Interviewer: A tyrosine on one strand marks this site on a cupin domain-containing protein from Alphaproteobacteria. The target sequence is: MAELLVGPTPQCRNHGDYKSSDGELMVGTWDSTPYYRRAMAYRHYELMYLLDGGVTFIDAAGTEGTFVKEDIFLVEQGASCSWDSQVHVKKVYCIYRPA

The binder is a nanobody, which starts as: DVQLQASGGGSVQAGGSLRLSCVASQNIDYFPRLGWYRQVPGSQRERVALIHEGKTFYAGSVEGRFTISRDNAKNSIYLQMNNLKPEDSAVYYCRAARGVDYWGQGTQVTVSS

Structure prediction before any mutation:
Amino acid sequence: MAELLVGPTPQCRNHGDYKSSDGELMVGTWDSTPYYRRAMAYRHYELMYLLDGGVTFIDAAGTEGTFVKEDIFLVEQGASCSWDSQVHVKKVYCIYRPA
Amino acid sequence: DVQLQASGGGSVQAGGSLRLSCVASQNIDYFPRLGWYRQVPGSQRERVALIHEGKTFYAGSVEGRFTISRDNAKNSIYLQMNNLKPEDSAVYYCRAARGVDYWGQGTQVTVSS
């Protein structure tokens, strides 16, 4: 995914807390330094709960959504969204990838 | 620290055209979101046009009449406004955004019937 990043490569950490036996459900925490990633199509559903920082998404229709600390939002499977984080971001994620 | 300087506003009769310009103090290739917004007193600032990742997006009320464009060599963003209507009267602000928003100072557009 390096070709989708614009500017310096961010420093990320991921801590997986749970993965179902069929691999379809994953829960964990993630944090990263700021970055901009060009739009990509999500291959899964991802519920995000922001613990710190903020991020702006722009979808294929040009709709802009900015989320901050304590916001919860869902990125649906198949959504095409860019990522633009303003500061260090930390989130809890719940990923569902149906077979 | 980016500064945006908006210009090109003025008074025109309905049906007329104006071209707004916005000059940035640094390379506009840096910003994934470049746009024009407008605001009338007492209302929220609304997005008129956006450039994002090579695509352009317009508010429904201006689609087909307004065109956003950019000239990277001049660090400039433009809004060509054709077939202007009295309801287009507003202060127009350019925006450049990555992480944070940078806004121009605004330029007044007044369309008389």

How do they meet?

Designer: Every structure and outcome here is a model's prediction, plausible but untested by experiment. Numbering runs sequentially along each chain, without an antibody scheme. That tyrosine, target Tyr36, lies against binder Pro32, His52 and Glu53. Each round makes swaps in the template, the best design so far.

Interviewer: In the binder's CDR2, His52 rests on target Tyr36 and Ile58 and hydrogen-bonds to Ser82. His52Tyr: good idea or bad idea for binding?

Designer: Bad idea; predicted binding drops, so histidine stays. Tyrosine keeps the target's Ile58 and Ser82 contacts and adds a bond to the Ile58 backbone, but leaves Tyr36. The smaller ring probably fits this space better.

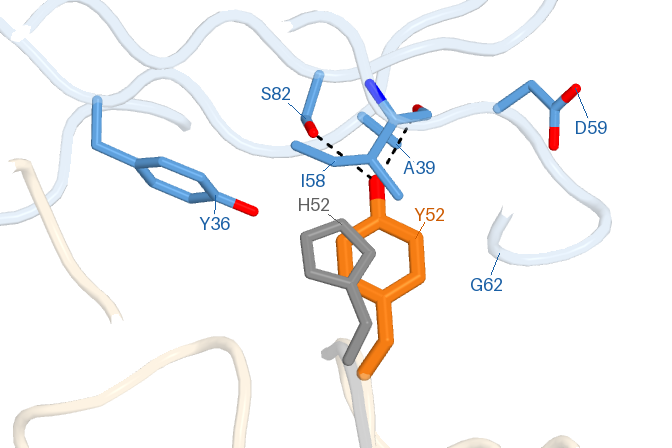
His52Tyr, with the old side chain gray, the new one orange, and target residues including Tyr36, Ile58 and Ser82 blue. Dashes in these pictures mark polar contacts in a single prediction; the discussion ignores those that don't recur across predictions.

Interviewer: Arg33 in CDR1 lies against target Thr56 and Ile58 and forms salt bridges with Glu64 and Asp84. In CDR3, Ala97 grazes that aspartate and the Gly99 backbone bonds to it. True or false: Arg33Ile, Ala97Val and Gly99Phe together would outperform the template.

Designer: True, they are predicted to outperform it, and all three carry forward. Ile33 sits on target Tyr36 and Ile58, Phe99 reaches target Pro8 and Pro34, and Val97 makes only light contact. Binder Tyr37 and Asp101 gain hydrogen bonds to target Glu64 and Gln86, respectively. Nonpolar packing may outweigh the lost salt bridges, though this round can't apportion credit.

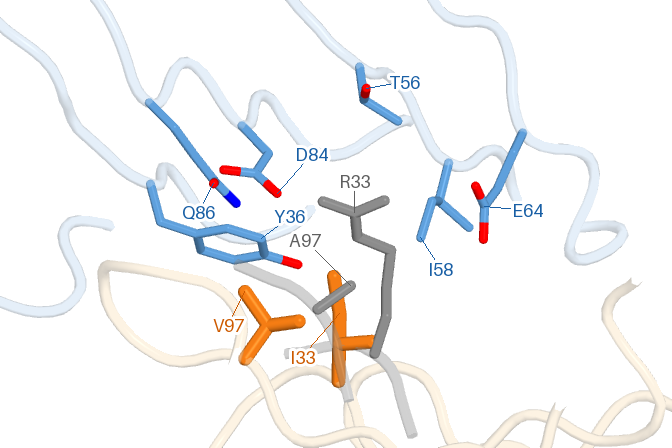
Arg33Ile and Ala97Val near target Tyr36, Ile58, Glu64 and Asp84.

Interviewer: Asp29 in CDR1 has no lasting contact with the target. Does Asp29Ser weaken or strengthen the grip?

Designer: Neither; the modelled grip is essentially unchanged. Serine doesn't engage the target either, which probably explains it. The template keeps aspartate.

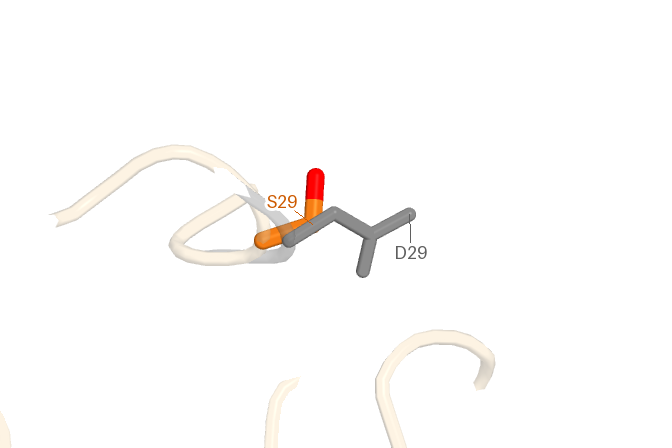
Asp29Ser, with no target residue near enough to draw.

Interviewer: Phe57 in CDR2 covers target Ala60, Ala61 and Gly62. How's binding affected by Phe57Met?

Designer: Very negatively, in the prediction, so phenylalanine stays. No reliable bound arrangement emerges, leaving no contacts to read. Those small target residues plausibly form a flat surface that suits a ring better than a flexible chain.

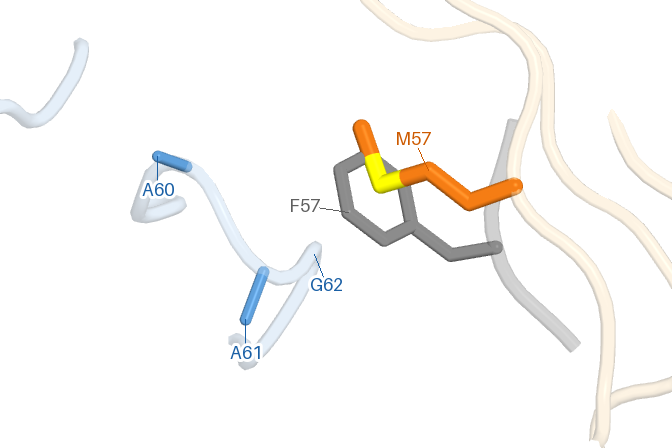
Phe57Met beside target Ala60, Ala61 and Gly62.

Interviewer: On that same patch, is Phe57Tyr predicted to strengthen or weaken binding?

Designer: Neither; predicted binding stays about the same, and the template stands. Tyrosine lies on target Ala61 and Gly62 and hydrogen-bonds to the Ala60 backbone. The ring seems to be what matters, while the new bond may only repay the cost of taking the hydroxyl out of water.

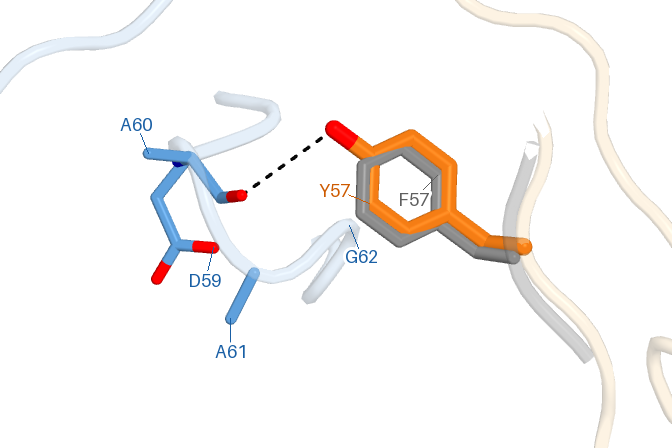
Phe57Tyr beside target Asp59, Ala60, Ala61 and Gly62.

Interviewer: Pro32 in CDR1 leans on target Tyr36, Leu50 in CDR2 brushes target Ile58 and Gly62, and Phe57 covers its patch. Pro32Ser, Leu50Ile and Phe57Tyr: good idea or bad?

Designer: Bad; computed binding drops sharply, and none is kept. The model can't place this binder with confidence. Since Phe57Tyr alone is neutral, suspicion falls on losing the rigid proline, changing the branching at position 50, or both.

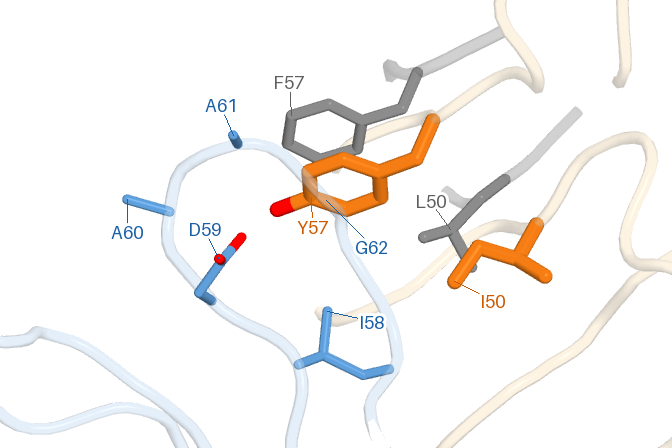
Phe57Tyr and Leu50Ile along the target stretch from Ile58 to Gly62.

Interviewer: Val100 in CDR3 just reaches target Gln86. True or false: Val100Ser would beat the template.

Designer: True, it is expected to bind better, and it joins the template. Serine still only skims Gln86, while binder Phe99 trades target Pro34 for Gly7. The contacts don't clearly explain the gain; perhaps a small polar residue suits this spot in the loop.

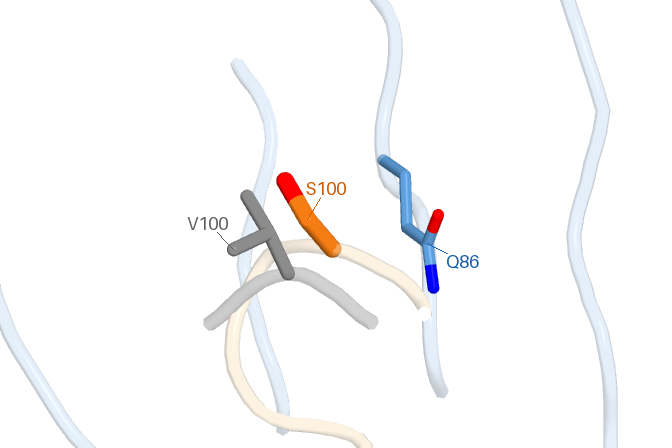
Val100Ser next to target Gln86.

Interviewer: Binder Phe99 now rests on target Gly7 and Pro8, Asp101 bonds to target Gln86, and Asp29 remains unengaged. Do Asp29Ser, Phe99Gly and Asp101Ala weaken or strengthen the grip?

Designer: They greatly weaken the predicted grip and are dropped. Ser29 stays clear, Gly99 makes backbone bonds to target Val6 and Gln86, and Ala101 also holds Gln86. Elsewhere, some contacts appear, but binder Ile33, Glu53 and Phe57 each lose some packing. The new contacts apparently can't replace what goes, though no single swap can be blamed here.

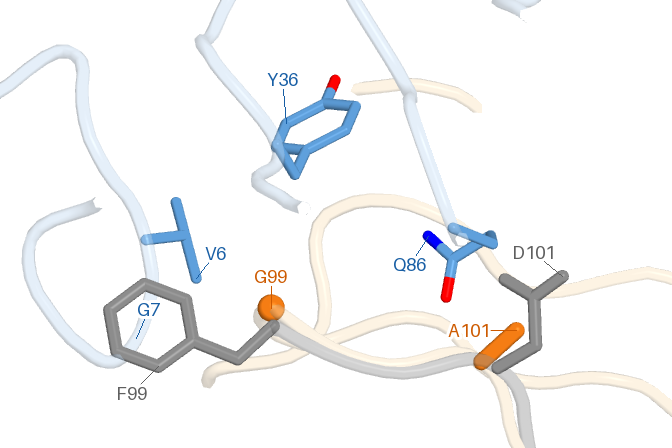
Phe99Gly and Asp101Ala near target Val6, Gly7, Tyr36 and Gln86, with the old binder laid onto the new pose.

Interviewer: With Ser100 in the template, Phe57 still covers target Ala60 through Gly62. Is Phe57Tyr predicted to strengthen or weaken binding here?

Designer: Neither; predicted binding holds about level, so phenylalanine remains. Tyrosine again bonds to the target's Ala60 backbone and covers Ala61 and Gly62, suggesting that either ring serves.

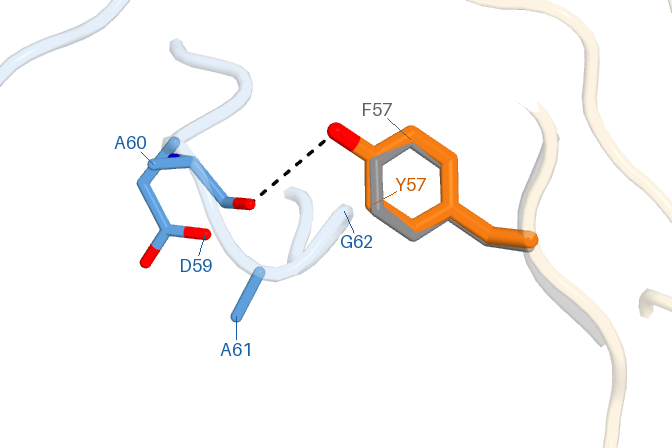
Phe57Tyr against target Asp59 through Gly62.

Interviewer: And Phe57Met, replacing that same ring in this template: good idea or bad?

Designer: Bad; modelled binding falls steeply, and the swap is discarded. Again there is no trustworthy pose. Methionine is hydrophobic too, so the repeat points to a need for aromatic shape.

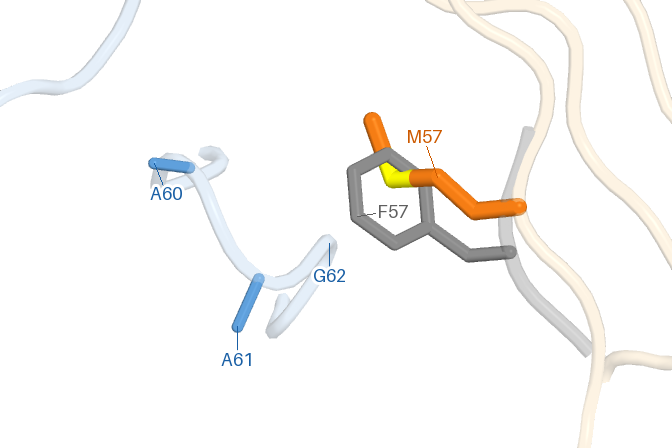
Phe57Met near target Ala60, Ala61 and Gly62.

Interviewer: Binder Ile33 spans target Tyr36 and Ile58. True or false: Ile33Gly would outperform the template.

Designer: False, it is predicted to underperform badly, so isoleucine stays. Glycine makes no consistent contact, the binder shifts, and its His52 loses hydrogen bonds to target Tyr36 and Ser82. Bulk at position 33 probably supports the neighboring contacts as well as its own.

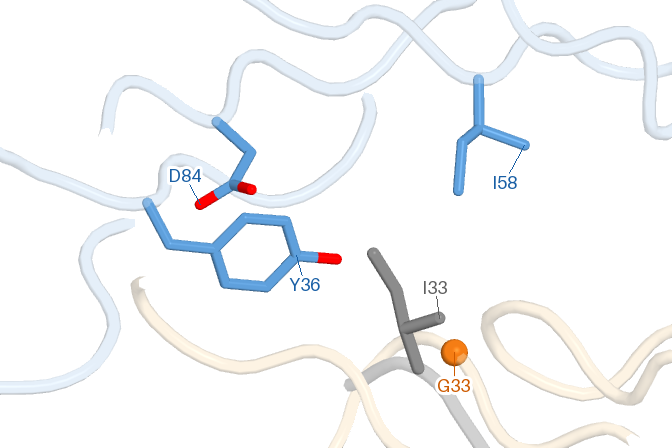
Ile33Gly with target Tyr36, Ile58 and Asp84.

Interviewer: In CDR3, Val97 grazes target Asp84 and Gln86, and Arg98 grazes target Val6 and Gly7. Phe57 sits on its usual patch. How's binding affected by Phe57Tyr, Val97Leu and Arg98Leu?

Designer: Negatively, as computed, so the template holds. Tyr57 makes its backbone bond, Leu97 remains peripheral, and Leu98 settles on target Val6. Binder Asp101 loses its bond to target Gln86, which may contribute. The leucines are likelier causes than Tyr57, but their effects can't be separated.

Interviewer: Consider binder Phe99 by itself, on target Gly7 and Pro8, in the round that comes just before that triple swap.

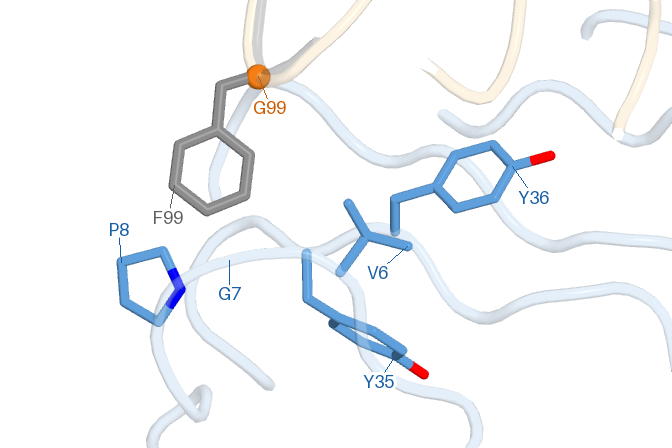
Phe99Gly near target Val6, Gly7, Pro8, Tyr35 and Tyr36.

Designer: Phe99Gly alone is predicted to weaken binding, so the ring stays. Glycine gives up that packing and merely brushes target Gln86. This isolates a contribution from phenylalanine, probably through covering the target's proline.

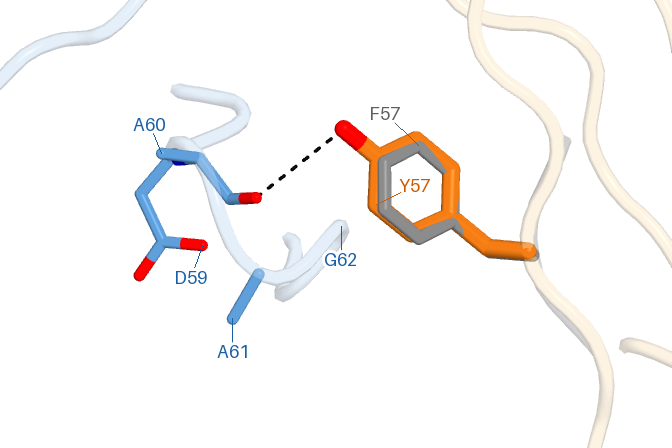
Phe57Tyr, from the round with Val97Leu and Arg98Leu, beside target Asp59 through Gly62.

Interviewer: Ile33 rests on target Tyr36 and Ile58, Phe57 covers its patch, and Arg98 skims target Val6 and Gly7. How do Ile33Ser, Phe57Tyr and Arg98Gln affect binding?

Designer: Very negatively, by the prediction, and none carries forward. Ser33 hardly reaches target Ile58, Gln98 hardly reaches target Val6, and Tyr57 holds its patch. Lost bulk at position 33 would fit the glycine result, though Gln98 may share the blame.

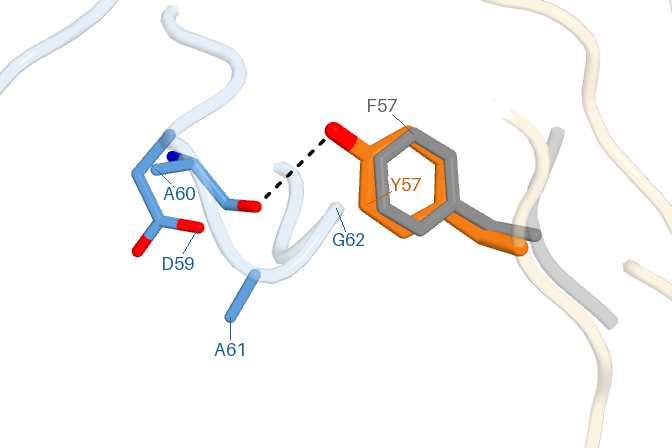
Phe57Tyr, from the round with Ile33Ser and Arg98Gln, beside target Asp59 through Gly62.

Interviewer: Binder Pro32 presses against target Tyr36. Is Pro32Leu predicted to strengthen or weaken binding?

Designer: Predicted to weaken it greatly, so proline stays. With no dependable pose, the reason is a guess: proline may both shape CDR1 and fit compactly against the tyrosine. That would also fit the round containing Pro32Ser.

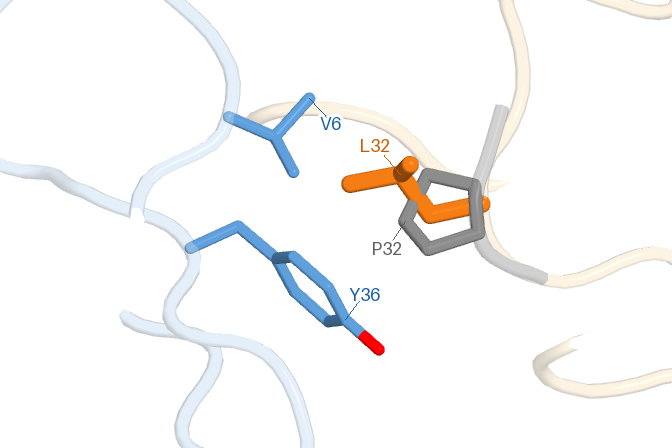
Pro32Leu near target Val6 and Tyr36.

Interviewer: Binder Arg98 makes only glancing contact with target Val6 and Gly7. Arg98Tyr: good idea or bad?

Designer: Good idea; predicted affinity rises, and this becomes the template. Tyrosine lies against both residues, while binder Phe99 leaves Gly7 and picks up target Pro34 and Tyr35. The two rings probably cover this surface more fully than one.

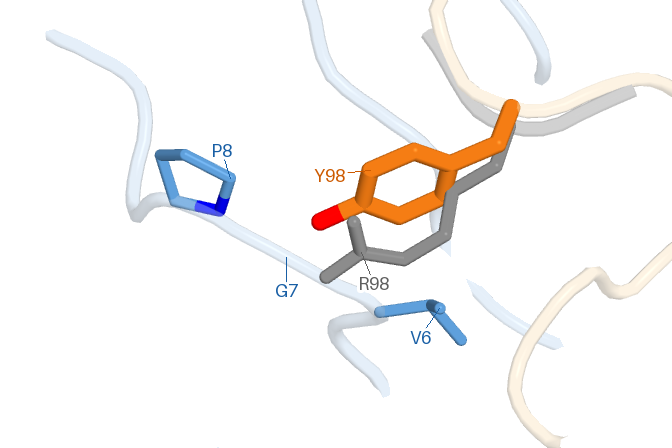
Arg98Tyr beside target Val6, Gly7 and Pro8.

Interviewer: Which design comes out best overall?

Designer: The one carrying Arg33Ile, Ala97Val, Arg98Tyr, Gly99Phe and Val100Ser, predicted to bind far better than the start, with a confidently modelled interface: DVQLQASGGGSVQAGGSLRLSCVASQNIDYFPILGWYRQVPGSQRERVALIHEGKTFYAGSVEGRFTISRDNAKNSIYLQMNNLKPEDSAVYYCRAVYFSDYWGQGTQVTVSS

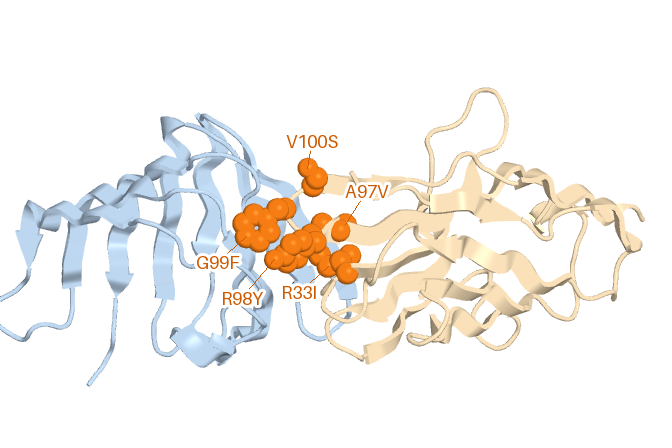
The final complex, with the target pale blue, the binder pale orange, and side chains that differ from the start as orange spheres.

Interviewer: What does this target want from a binder?

Designer: The predictions favor close packing around target Tyr36 and Ile58, supplied by binder Pro32, a substantial nonpolar side chain such as Ile33, and His52. They favor an aromatic ring at binder position 57 over target Ala60 through Gly62, and rings at 98 and 99 over target Val6 through Pro8, Pro34 and Tyr35. Serine is preferred to valine at 100, while position 29 seems to matter little.

Polar contacts complete the modelled interface, though none is tested alone: binder Tyr37, Arg47 and Arg95 meet target Glu64, Glu53 bonds to target Tyr36 and Ala39, and Asp101 to target Gln86. The predictions argue against replacing Pro32, shrinking Ile33 or Phe99, putting tyrosine at 52 or methionine at 57, and giving up packing for extra hydrogen bonds.